Client: The target is a bacterial MoaF-like domain-containing protein: MFKYNGKAIVVDYENGYLFQIDYLSDSELKFTSLKERTDGGPMTETETYFYKELADDIFFVNWVEEAGVVVSQILDFNKMEVDTFMTWDQEAARGGRGHLVNHGVIRFPE
The starting nanobody, numbered sequentially, is: QVQLQESGGGSVQPGGSLTLSCAASGYTYNILYMGWFRQAPGKENEGVAAISNIRDYTTYADSVKGRFTISRDNAKDTVYLRMNSLKPEDTAIYYCASTEKLLGLSLDYDYWGQGTQVTVSS

Co-folded model of the target and the binder:
């Protein structure tokens, strides 16, 4: 069972993305943007997520969004930091894939 | 780390068209936006158009909507600004810029080109 099932976090990225993530079950999460999306993405979406605990309180969390964006996160609750790799279909990019690497901090809401 | 080279500026009559190009080179891996900005004589710099790396999502200043189109060619790391129905008030130095931040048309972009002159006069 995911340690944070039934909890929420806020991920505050250095590049300006700001999301709340609600862990609804051991396999479903909902992200909600806490800022206007100037990248055309949805304000909120429910995802099926896949996780592995890599070390004590460090998780590798992955999901595929409805539009085909793949998100992979390392959540380090010891440091309260997140590192994220995103990828999406992008014709003419290497391998037909766009990507974004992003670092941020984790906090608990409220 | 990111170098930006504008081209395509010039002089046209009112109602004319121009297309600007901006080629990005160097460390381009985490660019989130590329955009066009302009500075008219005696005026402050303003955002014209921006395009996000994800989804090619476009944002335009109200003053250029319906007349200007930003687009991107990922094979060449190049963005374009197609400018139609040009007016004398579009006369400015146009700057290409890129950023790793979620900025849209905000002026706080990280990297800037040297600019290209667009002159619209009868």
């Amino acid at each position: 069972m995911f340690k944070y099932n039934g909890k929420a976090i806020v991920v505050d990225y250095e590049n300006g993305y700001l999301f709340q993530i609600d862990y609804l079950s051991d396999s479903e999460l909902k992200f909600t943007s806490l800022k206007e999306r100037t990248d055309g993405g949805p304000m909120t979406e429910t995802e099926t997520y896949f996780y592995k605990e890599l070390a004590d309180d460090i998780f590798f969390v992955n999901w595929v969004e409805e539009a085909g964006v793949v998100v992979s996160q390392i959540l380090d609750f010891n440091k309260m930091e997140v590192d994220t790799f995103m990828t999406w279909d992008q014709e003419a990019a290497r391998g037909g894939r766009g990507h974004l690497v992003n670092h941020g901090v984790i906090r608990f809401p409220e | 780390q990111v170098q930006l080279q504008e081209s395509g500026g010039g002089s046209v009559q009112p109602g004319g068209s121009l297309t600007l190009s901006c080629a990005a080179s160097g460390y381009t891996y985490n660019i989130l936006y590329m955009g066009w900005f302009r500075q008219a004589p005696g005026k402050e710099n303003e955002g014209v158009a921006a395009i996000s790396n994800i989804r090619d999502y476009t944002t335009y200043a109200d003053s250029v909507k319906g007349r200007f189109t930003i687009s991107r060619d990922n094979a060449k790391d190049t963005v374009y600004l197609r400018m139609n129905s040009l007016k004398p008030e579009d006369t400015a130095i146009y700057y290409c810029a890129s950023t790793e931040k979620l900025l849209g048309l905000s002026l706080d972009y990280d990297y800037w080109g040297q600019g290209t002159q667009v002159t619209v006069s009868s």

Consultant: All structures and changes in binding here are computed predictions, with no measurement to confirm them.

Client: What do the binder mutations Y33I and Y57K do together?

Consultant: Y33, in CDR1, hydrogen-bonds to target T38, while Y57, in CDR2, rests against target T38, D39 and G40. The pair is expected to enhance affinity and becomes the current lead. I33 keeps nonpolar contact with T38, and K57 lies along D39 and G40. Binder S52 and N74 gain hydrogen bonds to the target backbone, while Y29 and N30 lose theirs. Slimmer side chains, one positively charged, may suit this acidic loop, though neither mutation is isolated.

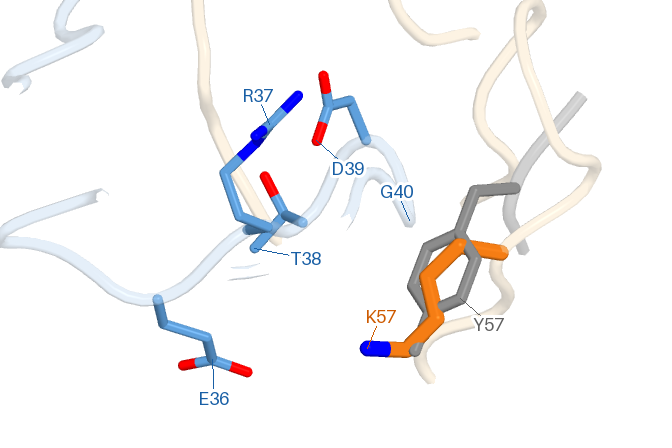
Y57K beside target E36 to G40, with the old side chain gray, the new one orange and target residues blue. Each close-up shows one of several predicted models, with close polar atoms joined by dashes; a bond that most other predictions lack is treated as absent in the text.

Client: What about S52R with L102T?

Consultant: S52, in CDR2, hydrogen-bonds to the backbone of target D39. L102, in CDR3, pairs backbones with target N15 and touches G16, Y17, T38 and D39. Predicted affinity falls sharply. The variant has no reliable modelled placement, so its contacts cannot be read. Arginine may crowd the loop, or threonine may offer too little nonpolar surface.

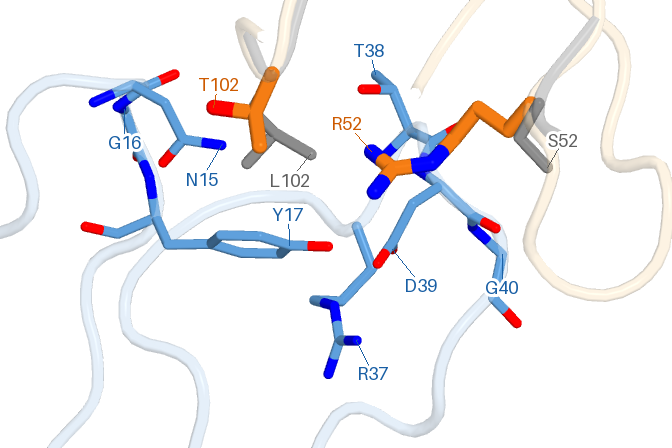
L102T and S52R, laid onto the earlier pose, near target N15 to Y17 and R37 to G40.

Client: How does Y29D fare in CDR1?

Consultant: Y29 now only grazes target H99. Aspartate is predicted to be beneficial and joins the current lead. D29 sits against target A93, hydrogen-bonds to the backbone of R94 and pairs its own backbone with H99. A short polar side chain apparently fits where the ring cannot.

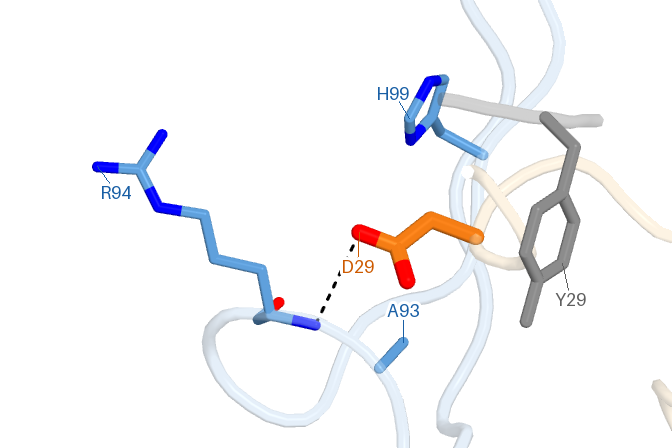
Y29D near target A93, R94 and H99, with the old binder laid onto the new pose.

Client: And N53G, in CDR2?

Consultant: N53 leans on target Q90. The mutation is predicted to be neutral and is not kept. G53 only brushes target W88 and Q90, and binder L32 loses touch with target L100. The asparagine side chain seems to contribute little.

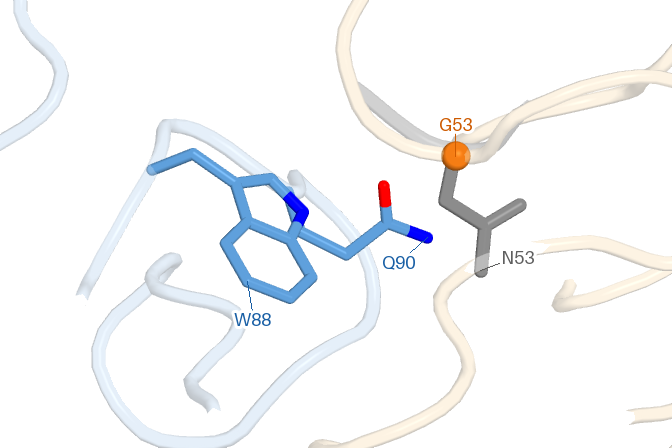
N53G beside target W88 and Q90.

Client: Suppose R55T is combined with L102Y?

Consultant: R55, in CDR2, skims target D39 to G41 and A67, while L102 lies between N15 to Y17 and the T38 loop. By the model, this variant is much less likely to bind. T55 hydrogen-bonds to the D39 backbone, and Y102 to the backbone of target E36 to T38. However, binder L32 loses target D39 and L100, and I33 loses T38. The larger ring may push CDR1 away, but R55T could also be responsible.

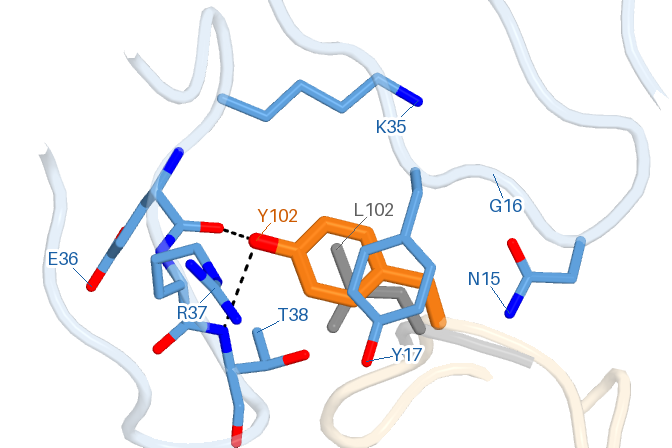
L102Y among target N15 to Y17 and K35 to T38.

Client: What happens with D29N and S52G?

Consultant: D29 contacts target A93, R94 and H99, and S52 bonds to the D39 backbone. Predicted affinity rises, and both mutations enter the current lead. N29 keeps the aspartate's contacts and adds a hydrogen bond to the backbone of target R97, plausibly because an amide can donate as well as accept. G52 gives up the serine's bond but may let the loop come closer. Binder T28 gains a bond to target Q90, L32 reaches W88 while leaving Y17 and L100, and I33 reaches D39. The two mutations' shares cannot be separated.

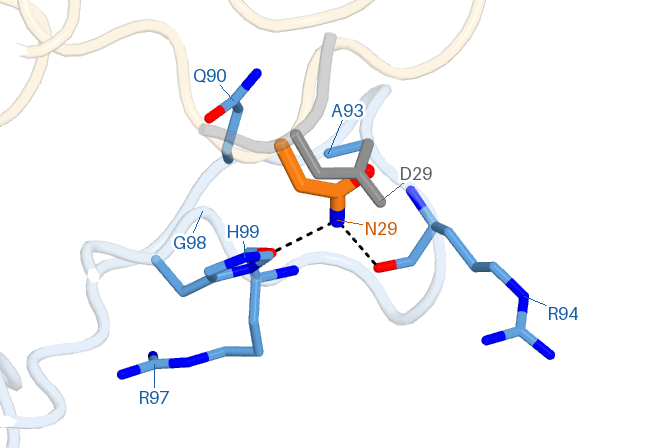
D29N near target Q90, A93, R94 and R97 to H99.

Client: Does I31T matter in CDR1?

Consultant: I31 has only glancing contact with target W88 and Q90. Affinity is expected to stay about the same, so isoleucine remains. T31 is equally peripheral, which probably explains the tolerance.

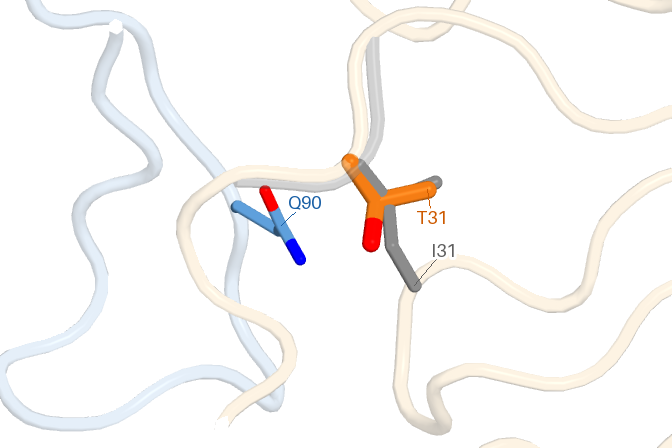
I31T beside target Q90.

Client: What of Y27F, in the same loop?

Consultant: Y27 rests against target H99. The model sees no real change, and the current lead stands. F27 makes the same contact, suggesting that the hydroxyl is dispensable.

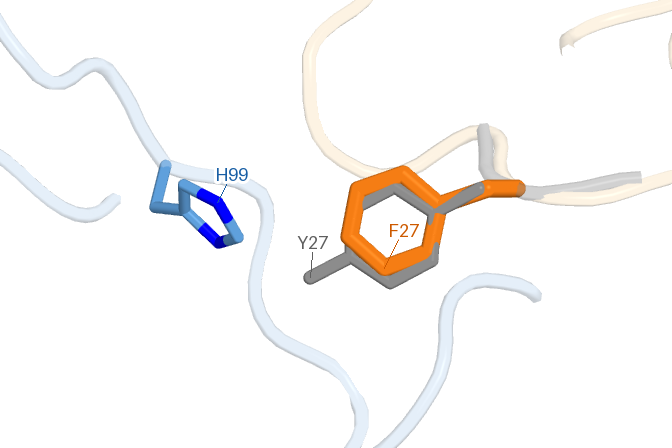
Y27F beside target H99.

Client: How about N53M?

Consultant: In the current lead, N53 forms a backbone-to-backbone hydrogen bond with target D39. Predicted affinity holds steady, and the mutation is dropped. M53 preserves that bond, which needs no particular side chain, and finds no additional partner.

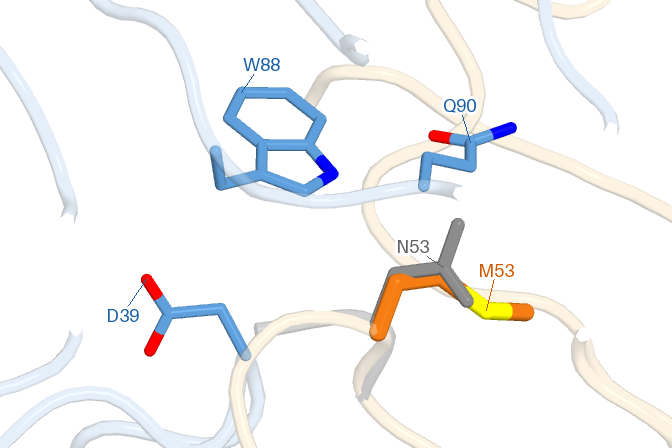
N53M near target D39, W88 and Q90.

Client: And I54L, next door?

Consultant: I54 also pairs backbones with target D39, and its side chain meets D39, G40 and W88. Leucine is predicted to be neutral and is not adopted. It retains the bond and the W88 contact while trading G40 for G41, so the two isomers appear to fill this spot similarly.

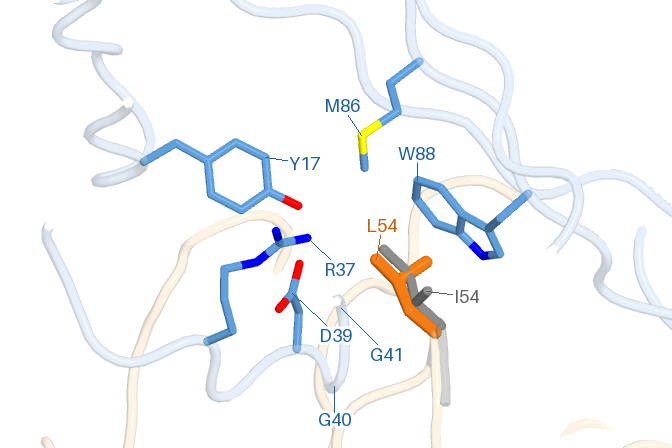
L54 replacing isoleucine (I54L) near target D39 to G41, M86 and W88.

Client: What if I51V accompanies I54V?

Consultant: I51, in CDR2, has no persistent target contact, whereas I54 bridges the D39 loop and W88. The variant is about as likely to bind, by the model, so neither mutation is kept. V51 stays out of the interface, and V54 holds D39 and W88 but loses G40. Binder R55 gains a backbone bond to D39 as N53 loses one, so the changes may balance.

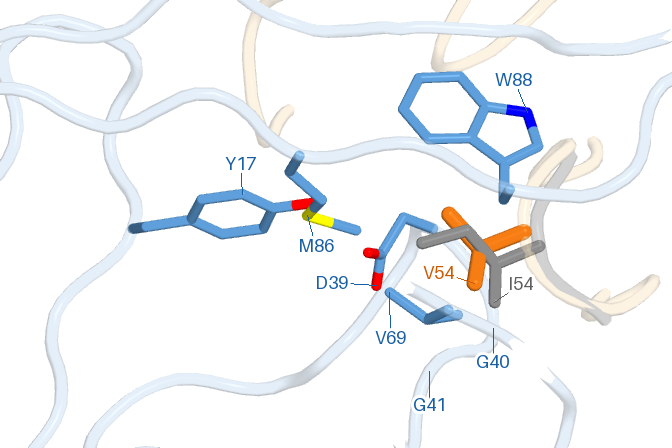
I54V near target D39 to G41, V69, M86 and W88.

Client: Where does N29P with I54T leave things?

Consultant: N29 bonds to the backbones of target R94, R97 and H99, and I54 contacts D39, G40 and W88. The pair is predicted to be strongly deleterious. P29 hardly reaches H99, and binder Y27, T28 and L32 lose their holds on target H99, Q90 and W88, respectively. T54 still contacts D39 and W88. Proline has neither a backbone NH nor a polar side chain, making it the likelier cause, although a cost from threonine is possible.

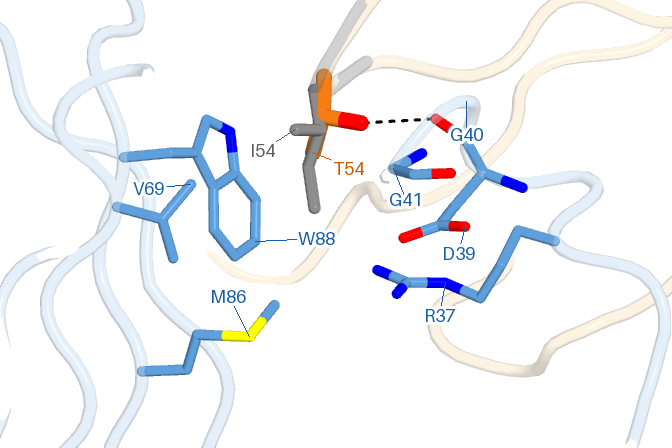
I54T near target R37, D39 to G41 and W88.

Client: What about T28I and I54F?

Consultant: T28, in CDR1, bonds through its backbone to target Q90, and I54 sits between the D39 loop and W88. Little change in affinity is expected, and the current lead stays. I28 keeps the bond and adds target A92 and A93, while F54 extends to G41, V69 and M86. Binder L32 loses W88 and framework D77 loses its bond to Q90, which may offset the extra nonpolar contact.

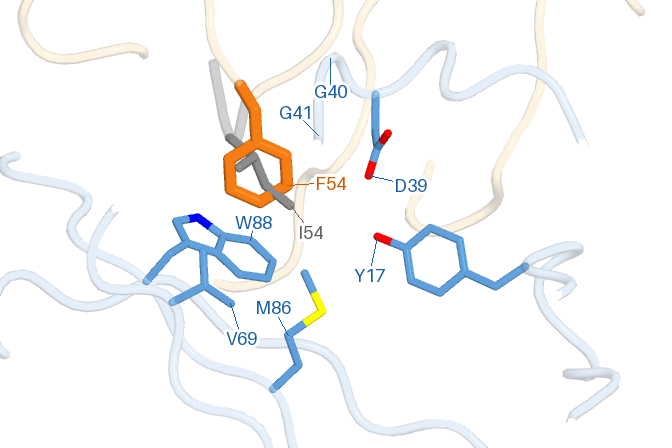
I54F near target D39 to G41, V69, M86 and W88.

Client: Does N53V make a difference?

Consultant: N53 offers just its backbone bond to target D39. Predicted affinity is essentially unchanged, so valine is not retained. V53 keeps the bond and touches target W88, while binder R55 loses G40. The added contact seems too minor to matter.

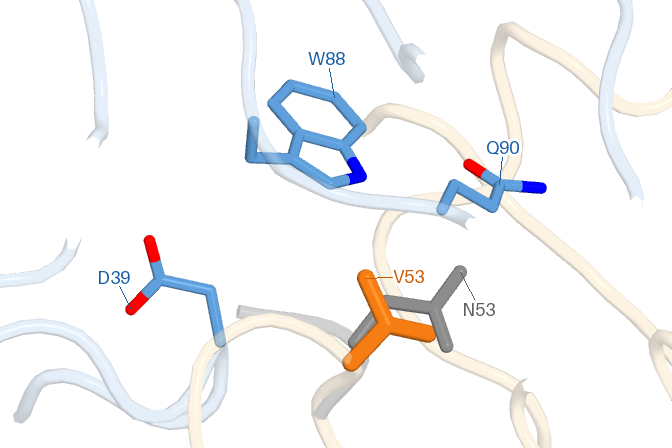
N53V near target D39, W88 and Q90.

Client: And N53T together with E100V?

Consultant: N53 pairs with target D39, while binder E100, in CDR3, bonds through its backbone to target N15 and touches L100. This combination is predicted to be neutral and is set aside. T53 adds a hydrogen bond to target W88, V100 loses L100, and binder K101 loses N15. Both backbone bonds survive, and they may matter more than the side chains.

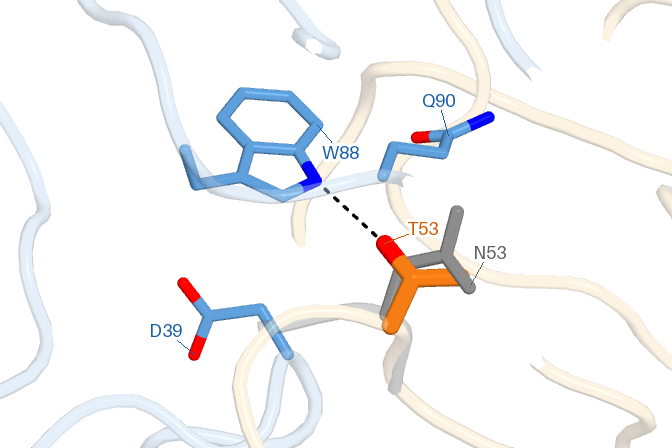
N53T near target D39, W88 and Q90.

Client: What does G104E do in CDR3?

Consultant: G104 lies just within reach of target T38. The model expects similar affinity, and glycine stays. E104 settles against T38 but also approaches the like-charged target E36, so contact and repulsion may cancel.

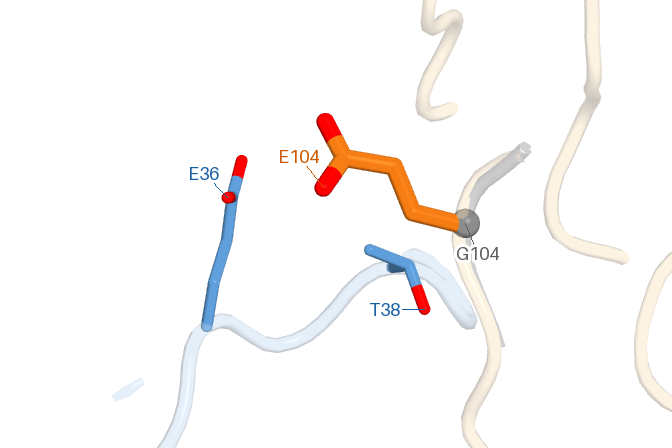
G104E beside target E36 and T38.

Client: How do I31T and G52D fare together?

Consultant: I31 skirts target W88 and Q90, and G52 lightly meets T38 to G40. The pair is expected to reduce affinity. T31 remains marginal, while D52 presses against target D39. Binder T28 loses its bond to Q90, and N29 its bonds to R94 and R97. Since I31T alone is predicted to be neutral, G52D is the probable cause, perhaps by crowding an acid against another acid.

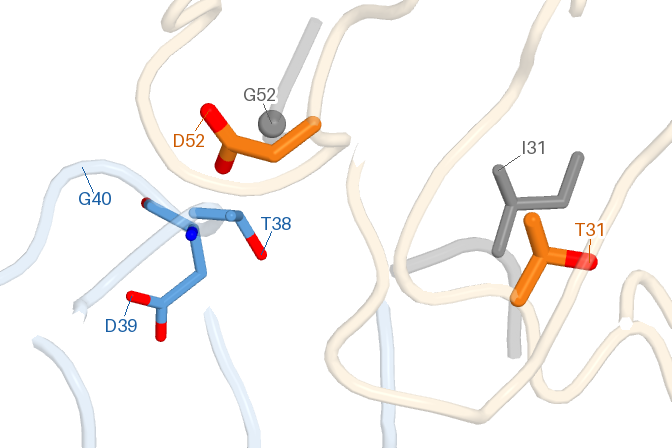
G52D and I31T, with target T38, D39 and G40.

Client: What about N29Y with I33F?

Consultant: N29 contacts target A93, R94, R97 and H99, and I33 rests on T38 and D39. Predicted affinity drops steeply. The binder shifts, leaving Y29 with only faint contact to H99, although F33 retains T38 and D39. Binder N30 regains target V101, but Y27, T28 and L32 lose H99, Q90 and D39, respectively. Losing the asparagine's bonds probably hurts, consistent with Y29D, though F33 may contribute.

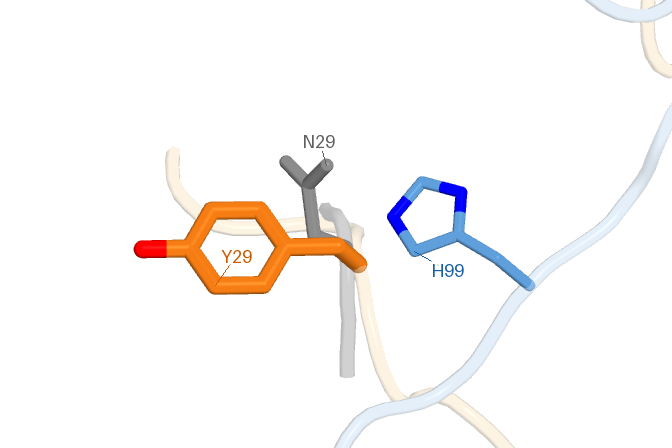
N29Y beside target H99, with the old binder laid onto the new pose.

Client: Which design comes out best overall?

Consultant: It is the current lead, carrying Y29N, Y33I, S52G and Y57K. Its modelled interface is confident, and its predicted affinity is far above that of the start: QVQLQESGGGSVQPGGSLTLSCAASGYTNNILIMGWFRQAPGKENEGVAAIGNIRDKTTYADSVKGRFTISRDNAKDTVYLRMNSLKPEDTAIYYCASTEKLLGLSLDYDYWGQGTQVTVSS

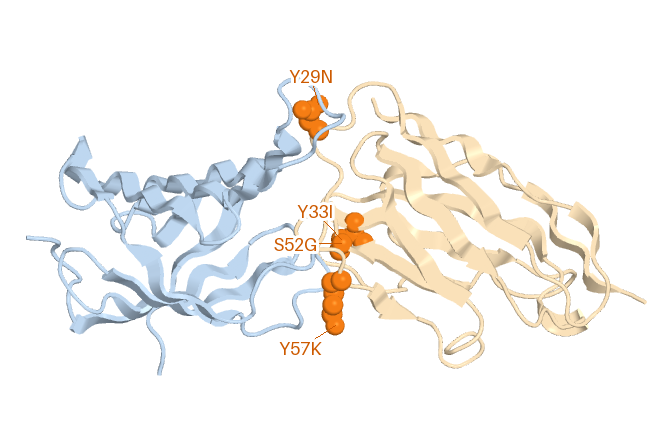
The final complex, with the target pale blue, the binder pale orange and side chains that differ from the start as orange spheres.

Client: So what does this target want from a binder?

Consultant: The predictions favor a binder that engages the target's backbone in several places. At binder position 29, they favor a short polar residue, asparagine or aspartate, facing target A93, R94 and H99, with Y27 against H99 and T28 bonded to Q90.

Along the target's E36 to G40 loop, they favor a small residue at 52, isoleucine at 33 and lysine at 57, which forms a salt bridge with target E36 in the final model. The backbones of binder 53 and 54 pair with D39, while nonpolar side chains at 32 and 54 meet W88. In CDR3, L102 bonds to target N15 and covers G16 and Y17, and the L103 backbone bonds to T38.

Binder positions 31 and 53 appear tolerant, and 54 accepts several hydrophobic shapes without predicted gain. The predictions argue against proline or tyrosine at 29, large or acidic residues at 52, and threonine or tyrosine at 102, though these warnings come from paired mutations. Extra contacts bring no predicted benefit when CDR1 loses its hold in exchange.